The target was the glucose-induced degradation protein 4 homolog from Macrostomum lignano, possibly a single domain of it. Its binding site was formed by β-strands and their connecting loops, mixing hydrophobic and polar side chains. The starting design was a helical minibinder of 72 residues.

Target sequence: MYGFGCLYNCSLPLPMPVKAAHSSSITLLYNGSKFKGTQKSKGSSYDVEVTILNANLESHRLCGQLSLQGPSMDLAMTTYFEGELVGQRHSFLTRKWDVDDEVDRRHWSKFPAFAEHLQSAFEADTLDYAALEDSDFVFMRWKERFSISNCSASNVSFAGFYYICFQKSTGHIDGYYYHRGSEMFQTLSLNHVSLRSSGIYEPM

Starting binder: MTKEEKKEAQKIANEAIKKLRELYKKNGKLTQKQFDKVTDEAIEKVKKSGTDEQLEFVLDQFHQFFREGMYQ

The predicted pose of the binder on its target:
């Protein structure tokens, strides 16, 4: 008799939680994780520090702080951002924040890792989300919400956001800042700050 | 935001940005104290007579100036 007495098979496949597999693949996006590097705008460079405040990978969302420090001066600006991971909940087509599909194409295409998704992201209705989840690269949008540096303006939302490509295996982040009113491309490059350099506990 | 409100907010932002550019040109740098003083003065003008939408617009202008305008 088929299926009778086979406890291992029981004619039922074991459930495979896709969210758990996805979560285990993005371990460097955890609460308190820090990234440092630079943001460049036409020959100028800003020192950048990003701190992930909360990562809810089951909902494909995160939030954090992004701090820009101007070159040669003590001027800095820190903003709160909300991020969304590209996948089943958030496609490569932004369709919000006054962004059209051509802006999306122009920015996503700048990432070498995006080349394999180009046809399915914009020209076909079906993006292969399994291939995206298995990729070493996670794509995100980081929307700046308000300045933390200026308390009198804490309820004001900014218009710009970042296109983000995060590499899981290295903890490297590449990004491009977009703002409707700007003709300049601003690039972001960050590396994960390893806790091993600070020991087991938090102090650096 | 009405056309008149935007024009008013843009004028306030432009005056502040002009002051920031003059400070940068004169000193070769722009300190946090200088930036905050100029932008806080502009913010107070908007708070006295403007709307929350005008305040949002002015603050976004200063944010973009910081990201783009530090080197003009």
């Amino acid at each position: 008799m088929y299926g009778f007495g086979c406890l291992y098979n029981c004619s039922l496949p074991l459930p495979m939680p896709v969210k758990a597999a996805h979560s285990s693949s993005i371990t460097l996006l955890y609460n308190g994780s820090k990234f440092k590097g630079t943001q460049k705008s036409k020959g100028s460079s800003y020192d950048v520090e990003v701190t992930i405040l909360n990562a809810n990978l089951e909902s494909h969302r995160l939030c954090g702080q992004l701090s820009l420090q101007g070159p040669s001066m003590d001027l800095a600006m820190t903003t709160y951002f909300e991020g969304e991971l590209v996948g089943q909940r958030h496609s490569f087509l932004t369709r919000k924040w006054d962004v059209d599909d051509e802006v999306d194409r122009r920015h996503w295409s700048k990432f070498p890792a995006f080349a394999e998704h180009l046809q399915s992201a914009f020209e076909a209705d079906t993006l292969d989300y399994a291939a995206l989840e298995d990729s070493d690269f996670v794509f995100m949008r980081w929307k700046e919400r308000f300045s933390i540096s200026n308390c009198s303006a804490s309820n004001v939302s900014f218009a710009g956001f970042y296109y983000i490509c995060f590499q899981k295996s290295t903890g490297h982040i590449d990004g491009y800042y977009y703002h409707r009113g700007s003709e300049m491309f601003q690039t972001l490059s960050l590396n994960h700050v390893s806790l091993r350099s600070s020991g087991i506990y938090e102090p650096m | 935001m009405t056309k008149e409100e935007k024009k008013e907010a843009q004028k306030i932002a432009n005056e502040a940005i002009k002051k920031l550019r003059e400070l940068y040109k004169k000193n070769g740098k722009l300190t946090q104290k200088q930036f905050d003083k100029v932008t806080d003065e502009a913010i107070e003008k908007v708070k006295k007579s403007g709307t929350d939408e005008q305040l949002e617009f002015v603050l976004d202008q200063f944010h973009q100036f910081f990201r783009e305008g530090m080197y003009q």

All structures and outcomes here came from computational prediction and may differ from real binding. Each round modified the best design so far and was compared with it.

## Round 1: positions 33 and 66

The binder was modified through p.Lys33Glu/p.Phe66Trp, and its predicted affinity fell sharply. Binder Lys33 had made no steady contact, whereas Phe66, in helix 3, had nestled among target Tyr46, Leu68, Leu75, Ala76 and Met77. The variant could not be placed reliably. Tryptophan may have crowded this pocket, although neither substitution was tested alone.

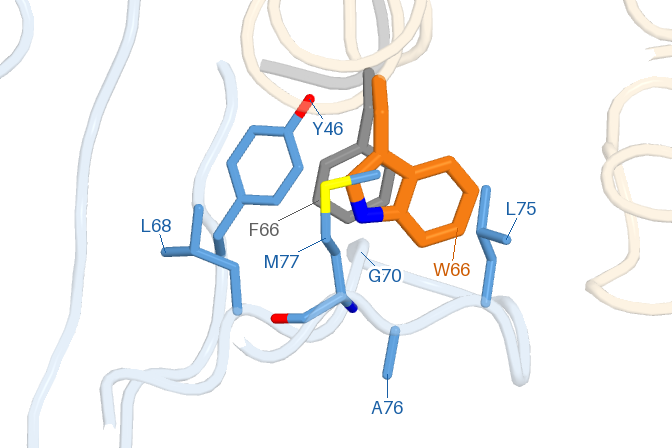
p.Phe66Trp overlaid on the earlier pose near target Tyr46, Leu75 and Met77, with the old side chain gray, the new orange and target residues blue. Only one of the repeated predictions is pictured each time, with dashes for its possible hydrogen bonds; the description keeps to bonds found in a majority of the models.

## Round 2: positions 32 and 66

For p.Gln32Asn/p.Phe66Leu, predicted binding was lower, and the pose became uncertain. Binder Gln32, in helix 2, had rested against target Leu75 and hydrogen-bonded to the Ala76 backbone. Asparagine has a shorter reach and leucine lacks phenylalanine's broad ring, so either could have contributed.

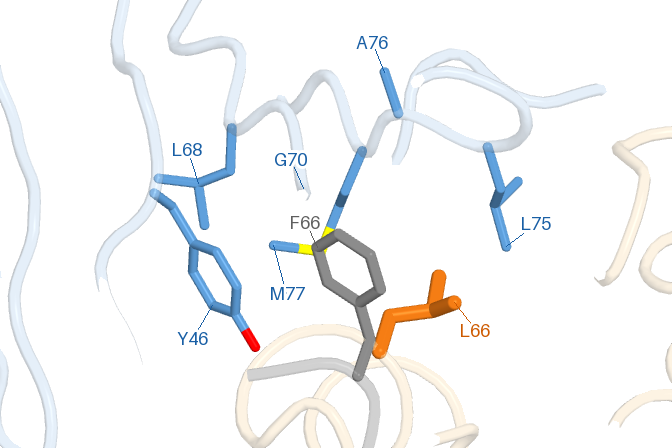
p.Phe66Leu near target Tyr46, Leu68, Leu75 and Met77.

## Round 3: positions 29 and 66

The predicted verdict on p.Lys29Thr/p.Phe66Trp was much worse binding. Binder Lys29, in a loop, had held no steady contact, and the variant found no dependable pose. A second loss involving Trp66 strengthened the suspicion that it fitted poorly.

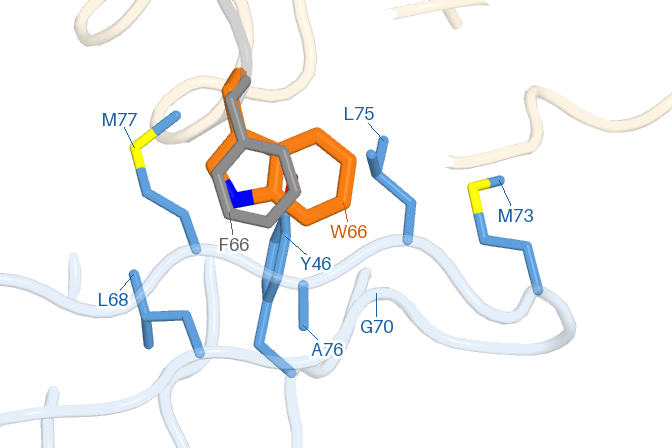
p.Phe66Trp overlaid on the earlier pose near target Tyr46, Leu75 and Met77.

## Round 4: position 32

The p.Gln32Glu variant was predicted to perform far worse than the best design so far. Its placement was unreliable. Glutamate preserves glutamine's length but replaces the neutral amide with a charge, plausibly unwelcome beside target Leu75 and the acidic Asp74.

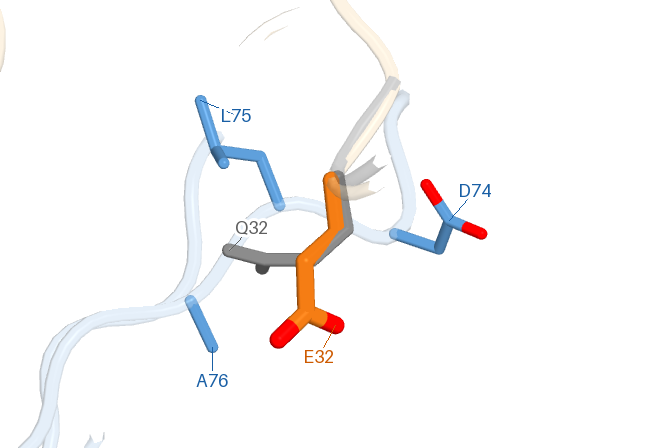
p.Gln32Glu overlaid on the earlier pose beside target Asp74, Leu75 and Ala76.

## Round 5: position 67

With p.Arg67Lys in place, predicted binding fell. Binder Arg67, in helix 3, had formed a salt bridge with target Glu144, hydrogen-bonded to Gln39 and Tyr162, and leaned on Leu68 and Tyr177. Lysine left the pose uncertain, perhaps because it kept the charge without arginine's spread of hydrogen-bond donors.

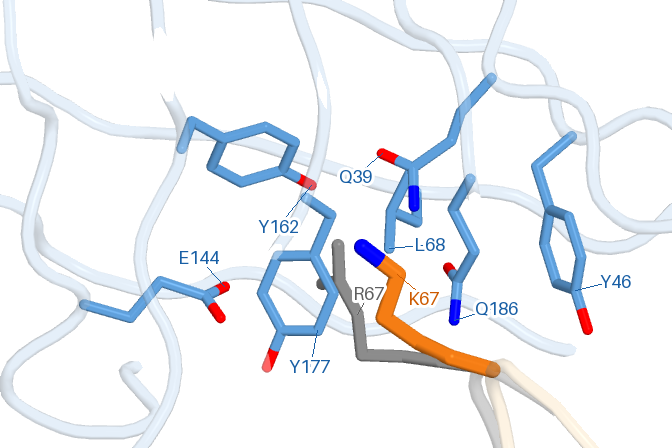
p.Arg67Lys overlaid on the earlier pose near target Gln39, Glu144, Tyr162 and Tyr177.

## Round 6: position 40

The p.Asp40Asn variant's predicted grip was tighter than before. In helix 2, Asp40 had grazed target Asn150, while Asn40 made no steady contact. Elsewhere, binder Glu68 gained a hydrogen bond to target Gln186, and binder Leu30 left target Leu75. These shifts did not clearly explain the gain. The substitution was carried forward.

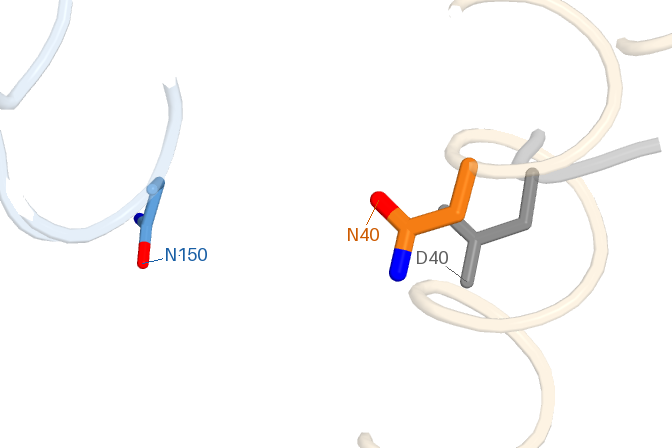
p.Asp40Asn near target Asn150.

## Round 7: positions 68 and 71

Introducing p.Glu68Met/p.Tyr71Arg lowered predicted affinity greatly and left no trustworthy pose. Binder Glu68, in helix 3, had hydrogen-bonded to target Ser182 and Gln186, while Tyr71, in the tail, had brushed target Ser44. Methionine could not replace those bonds, but the added arginine might also have mattered.

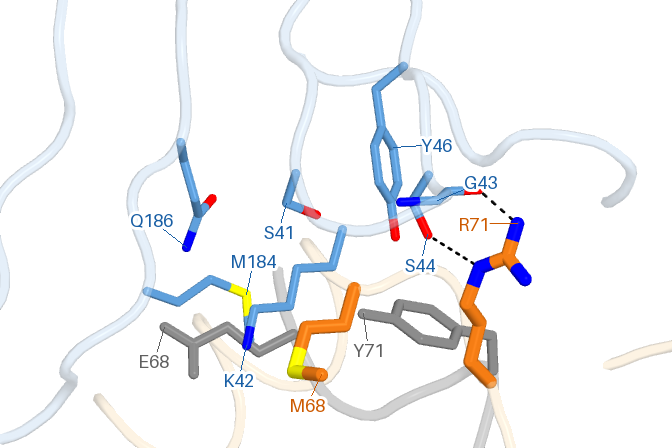
p.Glu68Met/p.Tyr71Arg near target Ser44, Met184 and Gln186.

## Round 8: positions 31 and 35

For p.Thr31Asn/p.Phe35Gln, modelled binding was much lower, with no reliable placement. The binder's loop residue Thr31 had only skimmed target Asp74 and Leu75, but Phe35, in helix 2, had covered Leu75 and Met77. Putting a polar amide against that hydrophobic patch seemed the likelier cause.

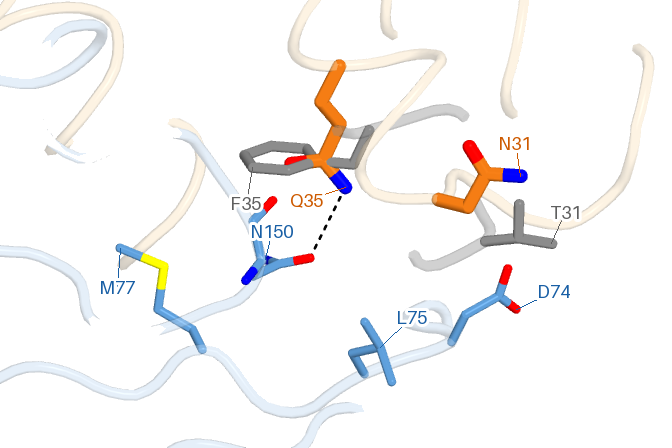
p.Thr31Asn/p.Phe35Gln near target Asp74, Leu75 and Met77.

## Round 9: position 47

For p.Lys47Ile, the computed verdict was essentially steady binding. Binder Lys47, in helix 2, had lightly touched target Ser152, and isoleucine found no lasting partner. Backbone hydrogen bonds appeared from binder Leu30 and Gly69 to target Ser72 and Tyr46, respectively, without evident benefit. Lysine was retained.

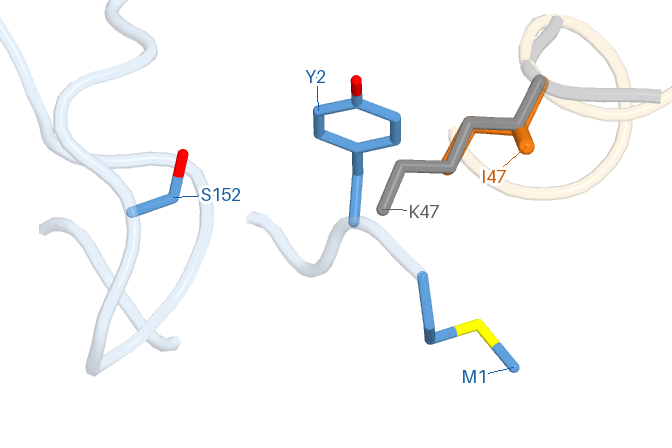
p.Lys47Ile near target Met1, Tyr2 and Ser152.

## Round 10: positions 29 and 60

The p.Lys29Asn/p.Asp60Gln variant performed far worse in prediction than the best design so far. Binder Lys29 had merely grazed target Ser72, whereas Asp60, in helix 3, had hydrogen-bonded to target His179 and the Ala159 backbone. The pose became doubtful, possibly because longer, neutral glutamine could not reproduce that arrangement.

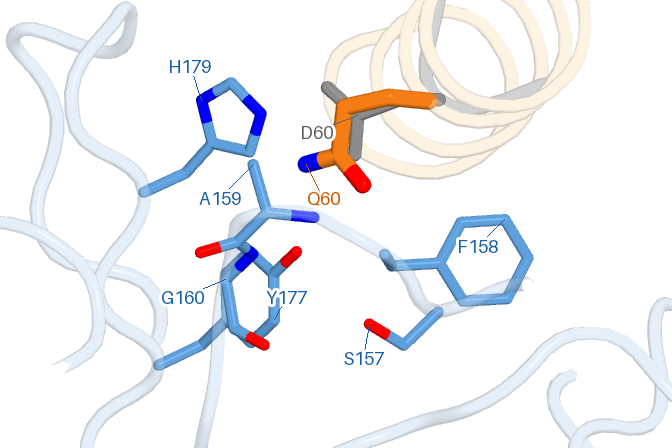
p.Asp60Gln overlaid on the earlier pose near target Ala159 and His179.

## Round 11: positions 32 and 60

With p.Gln32Lys/p.Asp60Trp in place, expected binding fell steeply, and no convincing pose emerged. Both original residues had hydrogen-bonded to the target backbone, at Ala76 and Ala159 respectively. Lysine added charge and tryptophan replaced a small carboxylate with a bulky ring, so either could have disrupted the fit.

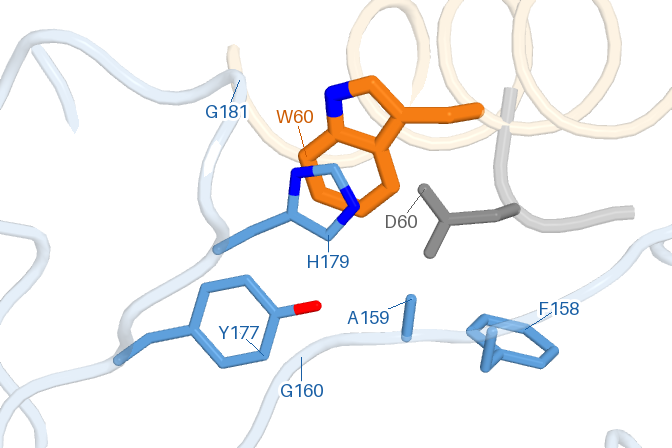
p.Asp60Trp near target Phe158, Ala159 and His179.

## Round 12: position 68

The p.Glu68Leu variant's modelled grip was looser than before. Leucine lay against target Met184 and Gln186 but gave up the hydrogen bonds to Ser182 and Gln186. Binder Glu56 also lost hold of target Ser157. Despite new contacts elsewhere, this largely polar edge appeared ill suited to a bulky hydrophobic side chain.

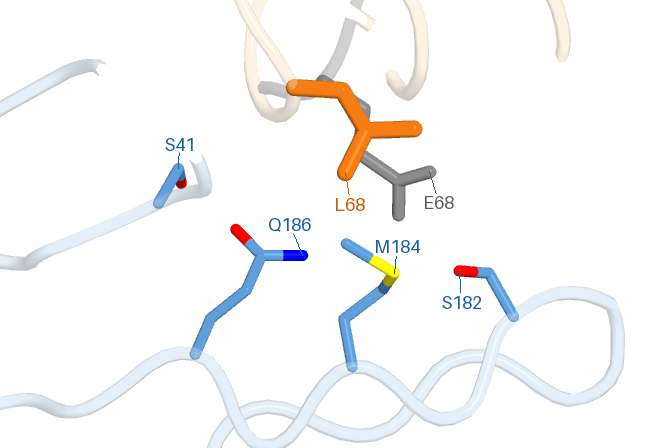
p.Glu68Leu near target Ser182, Met184 and Gln186.

## Round 13: positions 35 and 64

The binder was altered through p.Phe35Glu/p.Gln64Glu, and its computed affinity dropped sharply. Binder Phe35 had shielded target Leu75 and Met77, while Gln64, in helix 3, had hydrogen-bonded to target Tyr177 and rested on His179. The pose was unresolved. Partly burying either new charge could have been costly.

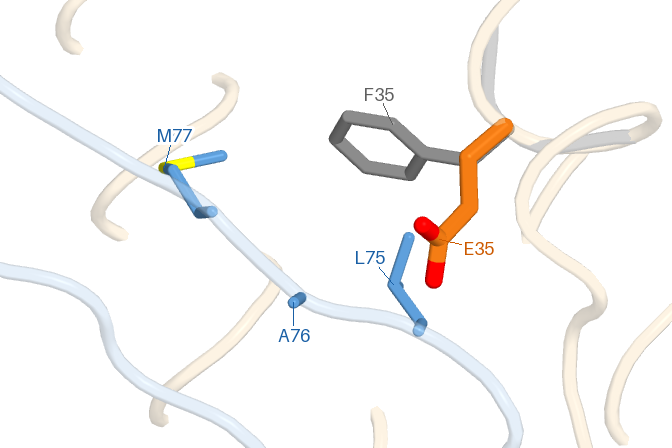
p.Phe35Glu overlaid on the earlier pose near target Leu75, Ala76 and Met77.

## Round 14: position 66

For p.Phe66Met, predicted binding was lower. Methionine still reached target Leu75 and Met77 but lost Tyr46, Leu68 and Ala76, and binder Phe35 also slipped off Met77. This single substitution suggested that hydrophobicity alone was insufficient and that the pocket preferred phenylalanine's size and shape.

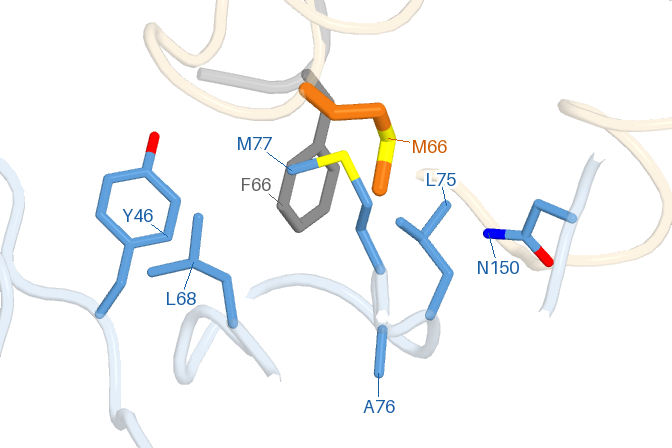
p.Phe66Met among target Tyr46, Leu68, Leu75 and Met77.

## Round 15: positions 59 and 68

The modelled verdict on p.Leu59Ala/p.Glu68Ser was improved binding. In helix 3, Leu59 had pressed against target Phe146 and Val156, whereas alanine only skimmed Val156 and nearby residues. Ser68 traded glutamate's hydrogen bonds for light contact with target Ser41 and Tyr46.

Elsewhere, binder Asn40 gained a hydrogen bond to target Asn150, and binder His63 settled against target Glu144. Smaller side chains may have let the helix seat better, though neither could be credited alone. Both were carried forward.

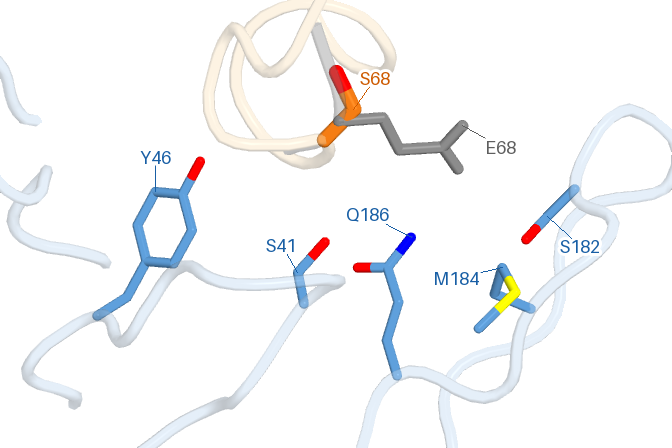
p.Glu68Ser near target Ser41, Tyr46, Ser182 and Gln186.

## Round 16: position 69

The p.Gly69Ser variant was predicted to perform worse than the best design so far. Just beyond helix 3, Gly69 had made a backbone hydrogen bond to target Tyr46. Serine bonded to the target's Ser41 backbone instead, and binder Phe66 lost its packing against Tyr46. Glycine's flexibility may have suited this turn.

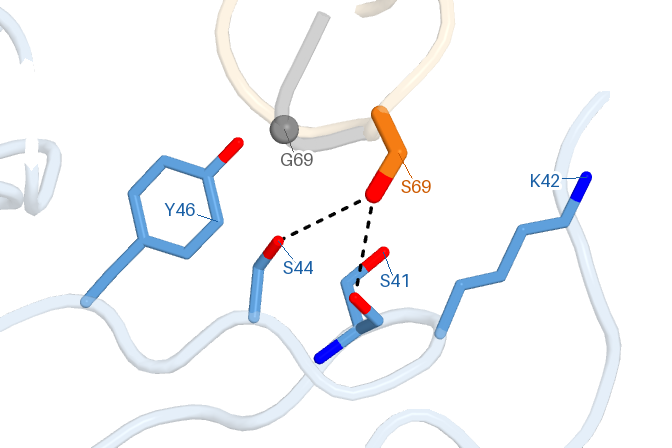
p.Gly69Ser near target Ser41 and Tyr46.

## Round 17: position 67

With p.Arg67Leu in place, predicted binding rose. Leucine gave up the salt bridge to target Glu144 and the hydrogen bonds to Gln39 and Tyr162, yet kept the backbone bond to Tyr46 and contact with Tyr177. Binder Tyr71 also reached target Leu75.

Burying a charge here may have carried a cost that arginine offset better than lysine and that leucine avoided, although lysine was tested in an earlier design. Leu67 was carried forward.

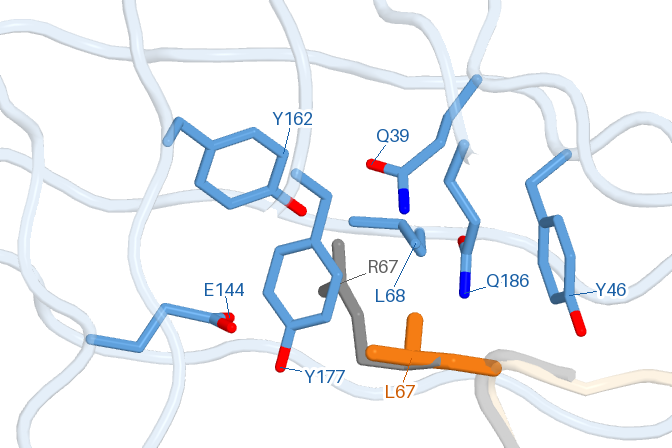
p.Arg67Leu near target Tyr46, Glu144, Tyr162 and Tyr177.

## Round 18: positions 70 and 71

The p.Met70Leu/p.Tyr71Gln variant's expected grip was tighter than before. In the binder's tail, Met70 had lacked a steady partner, but Leu70 lay against target Leu75. Gln71 relinquished tyrosine's contacts with target Pro71 and Leu75, and binder Gln32 also left Leu75. Leucine may have covered that patch better, but the effects were inseparable. Both substitutions were kept.

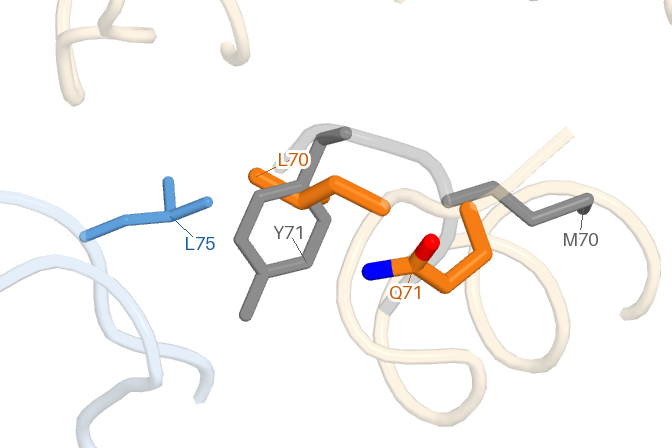
p.Met70Leu/p.Tyr71Gln near target Leu75, with the old binder overlaid on the new pose.

## What the predictions favored

The best design overall carried p.Asp40Asn/p.Leu59Ala/p.Arg67Leu/p.Glu68Ser/p.Met70Leu/p.Tyr71Gln. It had a confidently modelled interface and was predicted to bind far better than the start.

Final binder: MTKEEKKEAQKIANEAIKKLRELYKKNGKLTQKQFDKVTNEAIEKVKKSGTDEQLEFVADQFHQFFLSGLQQ

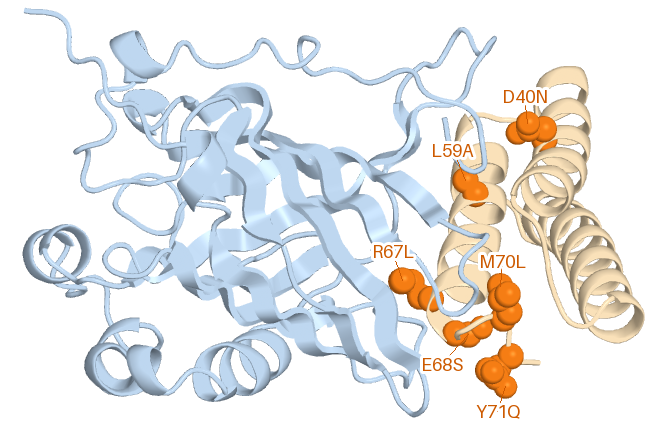
The final complex, with the target pale blue, the binder pale orange and the changed side chains as orange spheres.

The predictions favored hydrophobic cover for target Leu75 and Met77, centered on binder Phe66 and supported by Phe35 and Leu70. Leucine was preferred at binder position 67, against target Tyr177, with flexible Gly69 bonding to target Tyr46.

Polar anchors surrounded this core: neutral Gln32 to the target's Ala76 backbone, short Asp60 to target Ala159 and His179, His63 to target Glu144, and Gln64 to target Tyr177. Asp60, Gln64 and Phe35 were only changed in pairs, and His63 never, so their importance was less certain. Neutral asparagine was favored at binder position 40, and small residues jointly at 59 and 68.

The binder changes to avoid, according to the predictions, were replacing Phe66 or Gly69, placing charge at 32, lysine at 67 or a bulky hydrophobic residue at 68, and probably making position 35 polar.